Mutating a nanobody against a STAS domain protein

Our target is a STAS domain-containing protein from an unclassified Synechococcus. The site we are examining is formed by helices and their neighbouring loops.

The target's sequence: MSSVHVLSPTGILNGESGEALEEQIRTALESTTSPLLVDCSALTFMDSSGFGHLVVALKLARQQQRDLFLCGLSAQLLMVLQLTGTDKVFRMFESRQDCEDSLAATS

The starting binder, a nanobody of 119 residues: QVKLEESGGGLVQAGRSLRLSCAASEHLLSFDKMGWFRQAPGKERESVAVISRDGGSTSYADSVKGRFTISRDNAKKTLYLQMNSLKPEDTAVYYCAALSLSSSMKISWGQGTQVTVSS

A model of the two together, with the target as the first chain:
């Protein structure tokens, strides 16, 4: 059994793709009880609208007492999260495997 | 184009203090967030301290909490980092960073200033 439900956005996270990701997360929250992981390793860029959708997704998960994690952030994207303080509200892993290993250790 | 220029680095003995300055070419209110990052040789750049536009919200890396203080002076267009009780592990190039949350979310960086802490 997979211990995490993975979503893997690609390319640019903007208003359109951010809205799509947010909807995928809504659907996943209704269809599984697993923690959610957004694997950002294929993201090349993120604008303010895409960032906003990611934050909304975190709020949606928290409202349902569900976990939403990130992994695979580029150094540039990680520094944006650090400057905005959102690195302190997202739980992040270096990779999908690190996330899965961490969750297996606590089950 | 935003220009950020750091100053105040140097060689200092462990336990001593330094104050870094970052002069900006534009009003600091142009940025939603400003902060200090550092990069030691062979390591990735890491966040040190971040401050909000109005100065009311600050955040620090765990390794510097209680020793470093970030502040800003909007009239002088200057961001500061007061570094007290310096340790050899604080040795790094320190960079000033500014972020606007408008459309691109690009970080503006200074050129860096070297801080070296000898034991």

Numbering runs sequentially along each chain and follows no antibody scheme. The target's helices supply S48, F51, Q76, M79, V80, Q82, L83, T84 and K88, and its loops add F45, M46, D47 and G85. The nanobody meets this surface with its three CDR loops and framework residues F37, R45, S47 and W109. Every structure and outcome here is computed, and none is measured.

Mutations are always in the binder, and each mutant is built on and compared with the best design so far, the incumbent.

1. We begin in CDR3 with S to A at position 102 and S to N at position 104. The first serine grazes target S48, the second target F45 and M46. Would this mutant hold on more firmly? No, less firmly, by prediction, and the incumbent stays. No reliable pose emerges. Such faint contacts hardly explain the loss, though the serines may help shape the loop.

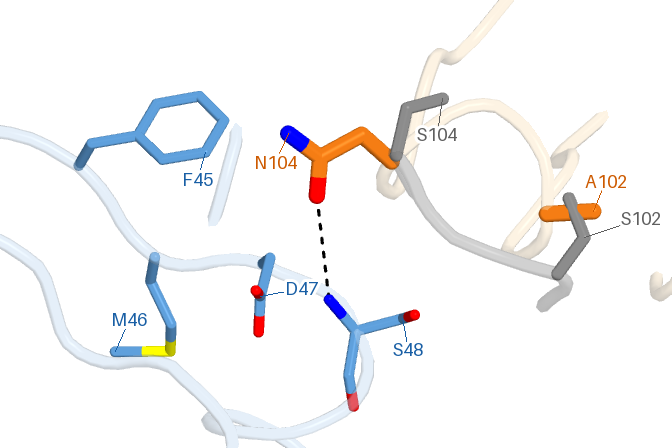
S to A at position 102 and S to N at position 104, with old side chains gray, new ones orange, and target F45, M46, D47 and S48 blue. In every panel, a dashed line is a polar contact in that particular model; only those that persist from model to model count as bonds in the text.

2. Take G to Y at position 35, in CDR1, with I to D at position 107, in CDR3. The glycine just reaches target L83, while the isoleucine rests against target M79, V80 and L83. Is binding impaired? Yes, predicted binding is severely impaired, with no trustworthy placement. Burying a charge in a hydrophobic patch is probably costly, and the tyrosine may also lack room.

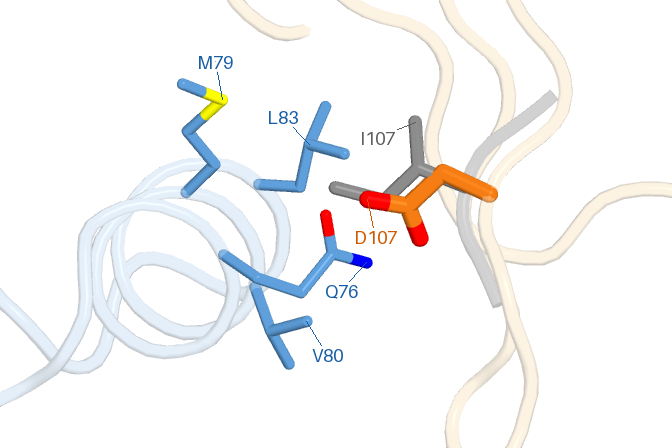
I to D at position 107, overlaid on the earlier pose, near target M79, V80 and L83.

3. Now try K to F at position 33, in CDR1, and A to W at position 97, in CDR3. Both old residues touch target L83, and the lysine also meets target T84. Is affinity left intact? No, predicted affinity drops sharply, and the pose is uncertain. Tryptophan may be too bulky for an alanine's space, although either mutation could be responsible.

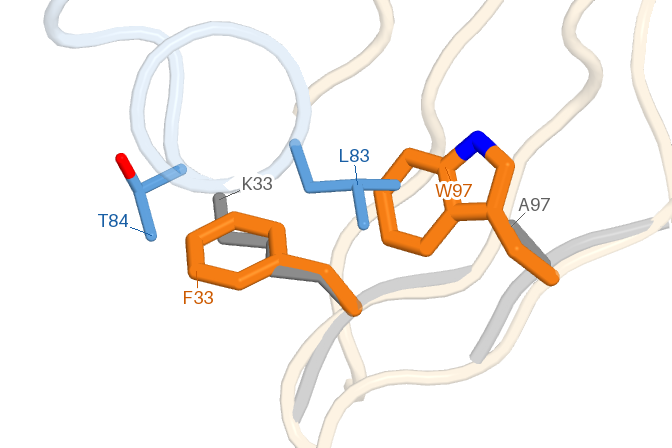
K to F at position 33 and A to W at position 97, overlaid on the earlier pose, beside target L83 and T84.

4. Imagine K to Y at position 33 with M to L at position 105, in CDR3. The lysine lies against target L83 and T84, the methionine against target D47, S48 and F51. How would affinity compare? It is predicted to be higher, and both mutations enter the incumbent. Y33 keeps the lysine's partners. L105 keeps the methionine's, adds target M46 and V80, and makes a backbone hydrogen bond to target Q76. Fuller hydrophobic packing is a plausible reason, but neither mutation can claim the gain alone.

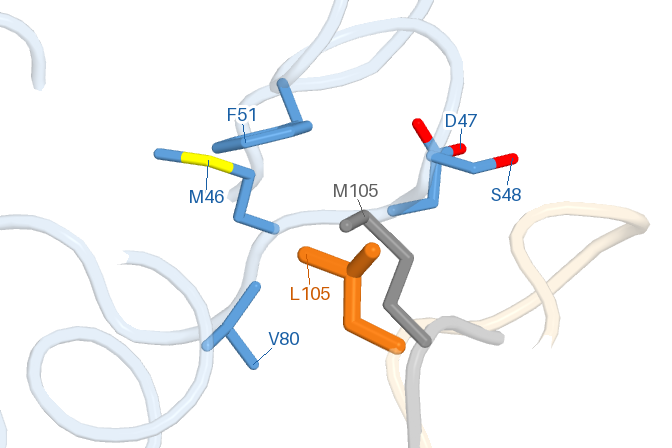
M to L at position 105, among target M46, D47, S48, F51 and V80.

5. Consider L to Q at position 101 and S to V at position 103, two CDR3 residues whose backbones hydrogen-bond to target S48. What happens to the interaction? In the model it loosens greatly, leaving no dependable pose. One or both mutations may disturb the loop shape that presents those backbones; valine, branched close to the main chain, is more restrictive than serine.

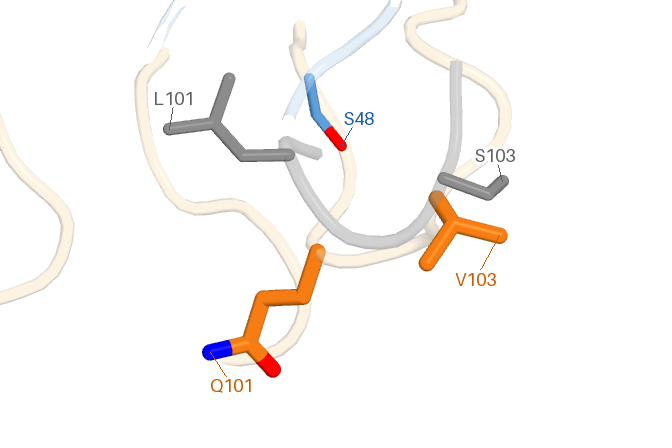
L to Q at position 101 and S to V at position 103, overlaid on the earlier pose, by target S48.

6. Suppose we have L to W at position 101 and L to S at position 105. The first leucine bonds to target S48, and the second covers target M46, D47, S48, F51 and V80. Would the grip be firmer? No, it is predicted to be weaker. W101 takes over most of that patch, while S105 keeps none of the packing and trades the bond to target Q76 for one to the backbone of target M46. Binder L99 also leaves target L83. Apparently, covering the patch from another position is an imperfect substitute.

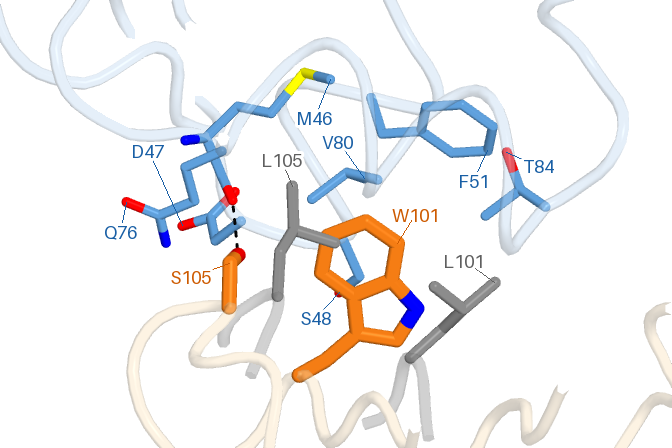
L to W at position 101 and L to S at position 105, with target M46, D47, S48, F51 and V80.

7. Here come Y to L at position 33 and L to V at position 99, in CDR3. Both old residues press on target L83, the tyrosine on target T84 too. Does binding suffer? Yes, badly, according to the prediction, which cannot place the binder with confidence. Both side chains shrink, perhaps leaving target L83 poorly enclosed.

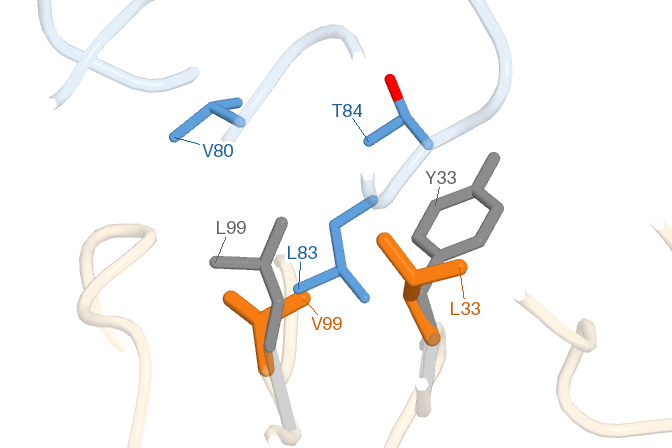
Y to L at position 33 and L to V at position 99, overlaid on the earlier pose, near target V80, L83 and T84.

8. Turn to CDR2, with V to T at position 50 and S to N at position 59. The valine sits against target L83, and the serine brushes target K88. Is affinity unchanged? No, predicted affinity increases, and both mutations carry forward. T50 still meets target L83 and N59 packs against target K88, although binder Y60 loses its backbone hydrogen bond to that lysine. Threonine probably preserves valine's fit, while asparagine offers more reach at a polar edge.

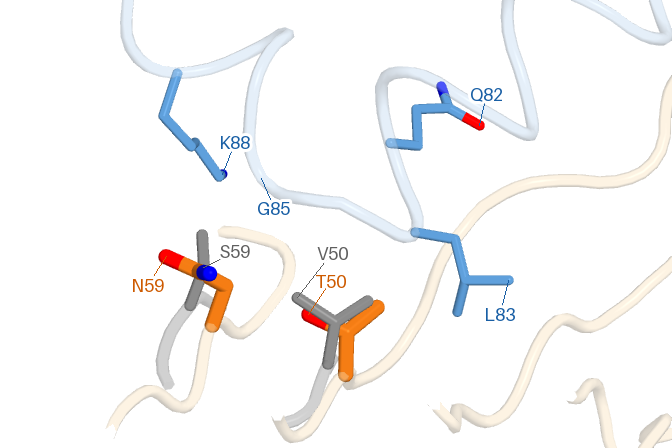
V to T at position 50 and S to N at position 59, facing target Q82, L83, G85 and K88.

9. Picture Y to V at position 33 and I to F at position 107. The tyrosine covers target L83 and T84, the isoleucine target M79, V80 and L83. Where would affinity stand? Far below the incumbent's, by computation, and without a credible pose. Valine may leave a gap, while a rigid ring may crowd the target helix.

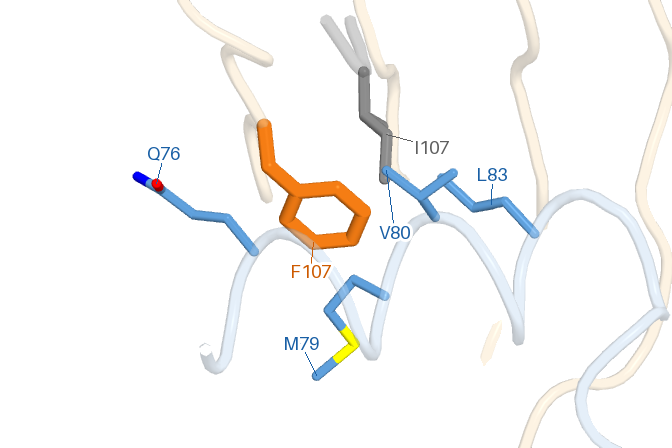
I to F at position 107, beside target Q76, M79, V80 and L83.

10. At the same two contacts around target L83, take Y to M at position 33 and I to M at position 107. What does that do to the interaction? It loosens drastically in the prediction, and the placement is unreliable. Methionine is hydrophobic but flexible, which suggests that shape matters at one or both positions.

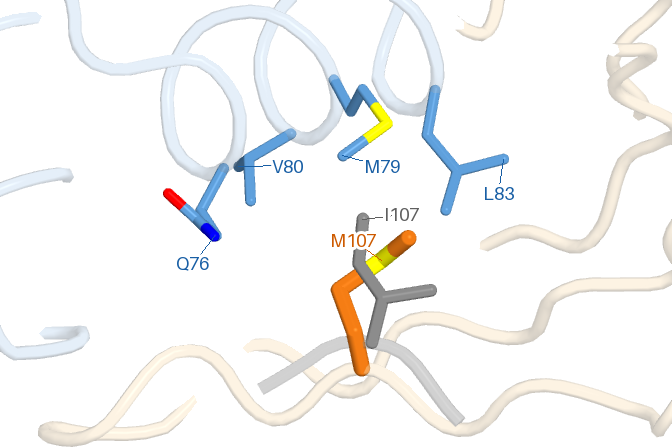
I to M at position 107, overlaid on the earlier pose, near target M79, V80 and L83.

11. Now pair L to Q at position 101 with L to W at position 105. In this incumbent, L101 bonds through its backbone to target S48 and touches target F51, while L105 lies on target M46, D47, S48 and F51. Would the binder hold more firmly? Yes, the predicted hold is firmer, and this mutant becomes the incumbent. Q101 hydrogen-bonds to target S48, and W105 gives up target M46 but gains V80 and T84. Binder A97, L99 and K106 pick up target L83, V80 and F45 respectively, while binder R45 leaves target M79 and binder S103 loses its bond to target S48. The broad ring plausibly bridges the two helical patches. Since glutamine is accommodated here, valine becomes the likelier culprit in mutant 5, though the backgrounds differ.

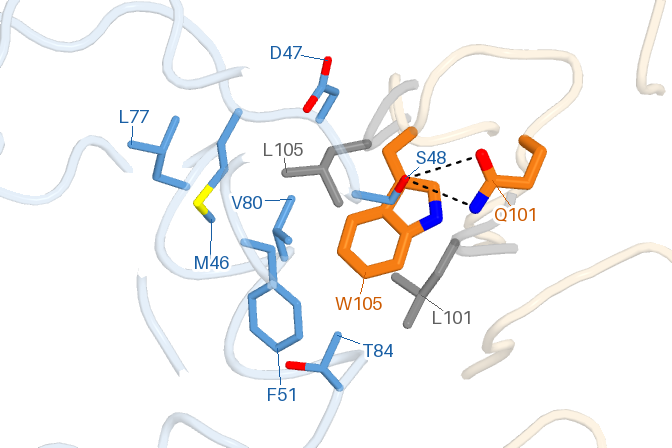
L to Q at position 101 and L to W at position 105, with target D47, S48, F51, V80 and T84.

12. Take Q to L at position 101 and K to F at position 106, both in CDR3. The glutamine bonds to target S48, and the lysine leans on target F45. Is binding impaired? Yes, heavily, in the model. L101 only skims target S48, and F106 finds no lasting partner. Binder T50 and W105 gain hydrogen bonds and W105 reaches target M46, but W105 loses target T84 and binder N59 loses target K88. The new contacts seem not to repay those surrendered.

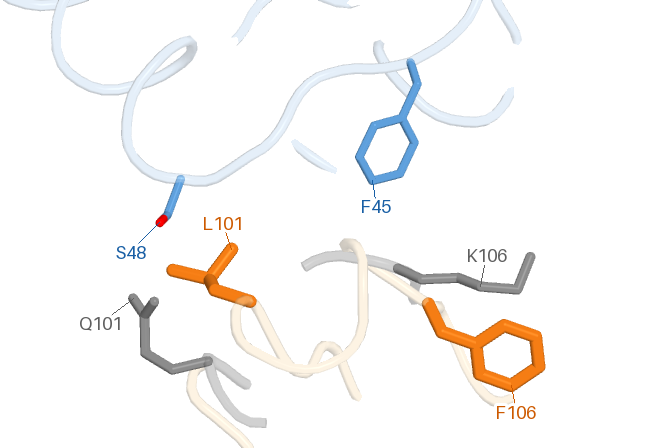
Q to L at position 101 and K to F at position 106, near target F45 and S48.

13. Try G to V at position 35 and N to E at position 59. The glycine scarcely meets target L83, and the asparagine rests on target K88. Does affinity stay intact? No, computed affinity falls steeply, with no convincing pose. Glutamate could in principle pair with the lysine, so crowding at position 35 is a tempting but unproven explanation.

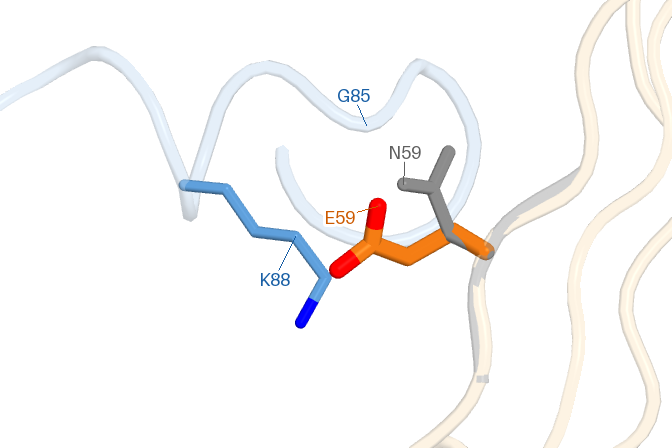
N to E at position 59, overlaid on the earlier pose, by target G85 and K88.

14. Imagine T to N at position 50 and S to F at position 104. The threonine contacts target L83, and the serine grazes target F45 and D47. How would affinity compare? It is expected to be much lower. N50 keeps target L83 and hydrogen-bonds to the backbone of target Q82, but F104 hardly engages target F45, and binder Y33 loses target L83. Disturbed packing and a largely unused ring may outweigh the new bond.

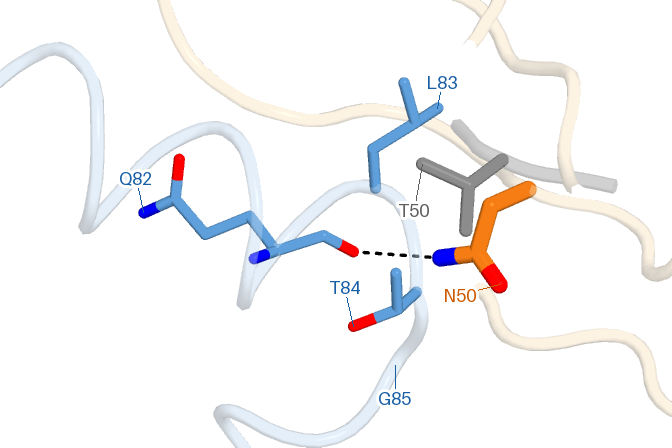
T to N at position 50, beside target Q82, L83, T84 and G85.

15. Consider L to P at position 99 and I to L at position 107. Both old residues lie on target V80 and L83, the isoleucine on target M79 as well. What becomes of the interaction? It is predicted to loosen greatly, and no pose can be trusted. Proline may distort CDR3, and leucine's different branching may spoil the fit.

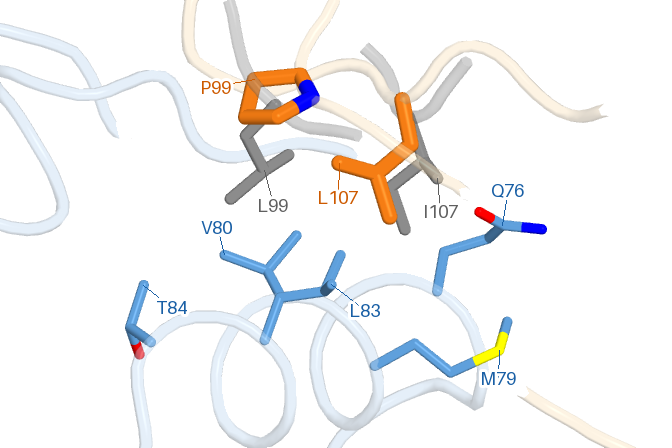
L to P at position 99 and I to L at position 107, overlaid on the earlier pose, near target M79, V80 and L83.

16. Suppose we have Y to T at position 33 and K to W at position 106. The tyrosine meets target L83 and T84, the lysine target F45. Would the hold be firmer? No, far weaker, says the prediction, with the binder's placement in doubt. Threonine probably cannot cover what the ring does, and tryptophan may fit poorly in the lysine's place.

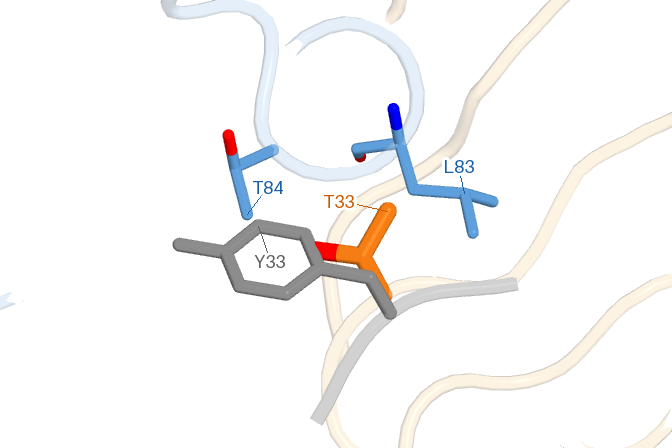
Y to T at position 33, overlaid on the earlier pose, beside target L83 and T84.

17. Take N to Q at position 59 and I to L at position 107. The asparagine touches target K88, the isoleucine target M79, V80 and L83. Does binding suffer? Yes, predicted binding suffers severely. Q59 merely brushes target G85 and K88, and L107 barely reaches target L83. Binder A97 also loses target L83, and binder Q101 its bond to target S48. Even conservative mutations appear able to unseat this interface.

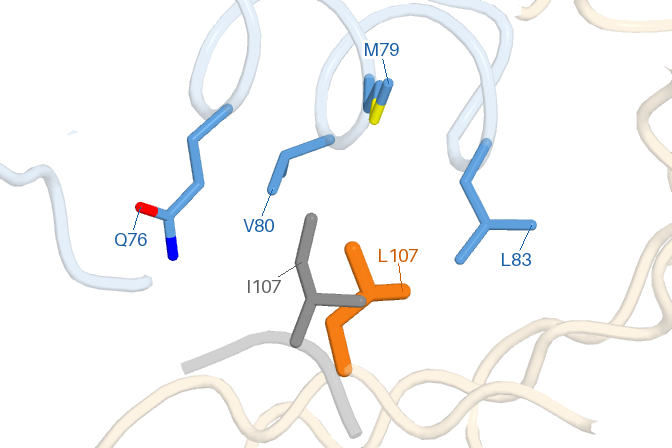
I to L at position 107, with target Q76, M79, V80 and L83.

18. Now combine S to R at position 104 with I to L at position 107. The serine skims target F45 and D47, and the isoleucine spans target M79, V80 and L83. Is affinity preserved? No, modelled affinity drops. R104 forms a salt bridge with target D47 and binder R45 regains target M79, but L107 retains only target M79. The lost packing probably costs more than the charge pair returns.

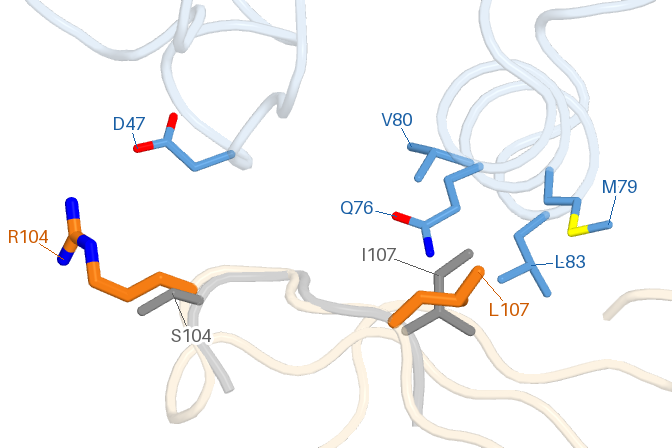
S to R at position 104 and I to L at position 107, near target D47, M79, V80 and L83.

19. Picture G to P at position 35 and T to S at position 50. The glycine grazes target L83, and the threonine packs against it. How would affinity compare? It is predicted to be far lower, with no reliable pose. Proline may strain the binder's backbone, and serine lacks a methyl group that may support the packing.

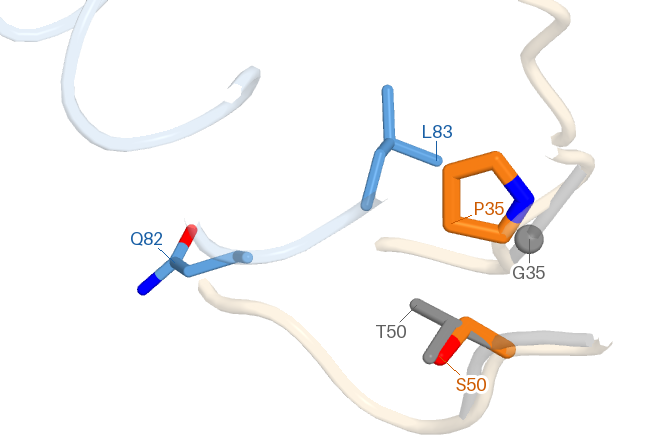
G to P at position 35 and T to S at position 50, overlaid on the earlier pose, by target Q82 and L83.

The best design overall is mutant 11, which has a confidently modelled interface and is predicted to bind far better than the start. It carries K to Y at position 33, V to T at position 50, S to N at position 59, L to Q at position 101 and M to W at position 105.

Its sequence: QVKLEESGGGLVQAGRSLRLSCAASEHLLSFDYMGWFRQAPGKERESVATISRDGGSTNYADSVKGRFTISRDNAKKTLYLQMNSLKPEDTAVYYCAALSQSSSWKISWGQGTQVTVSS

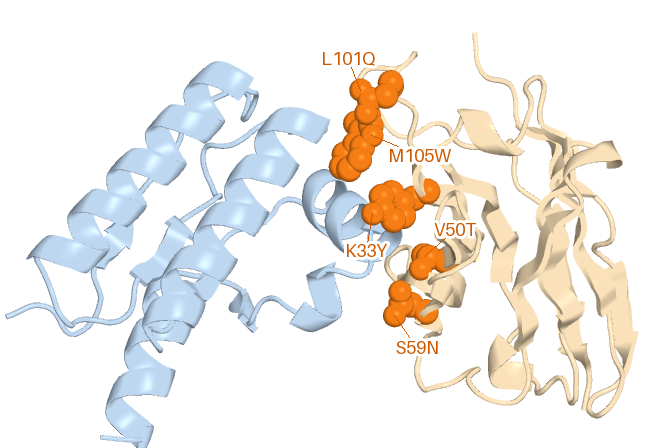
The whole final complex, with the target pale blue, the binder pale orange and side chains that differ from the start as orange spheres.

So what does this target want? The mutations come in pairs, so single-position preferences remain inferences. The predictions favor a close, mostly hydrophobic fit around target M79, V80 and L83. The binder supplies it with aromatic Y33, F37 and W109, small A97, and branched T50, L99 and I107. They also favor a large ring at binder position 105, reaching from target F51 to T84, with glutamine at 101 for target S48, asparagine at 59 for target K88 and lysine at 106 against target F45.

The predictions argue against replacing binder G35, shrinking Y33 or L99, or exchanging I107, even for leucine. Mutants that alter the binder's serines at 102 to 104 also fare worse. Nor do the predictions favor a new hydrogen bond or salt bridge when it comes with lost packing around target L83.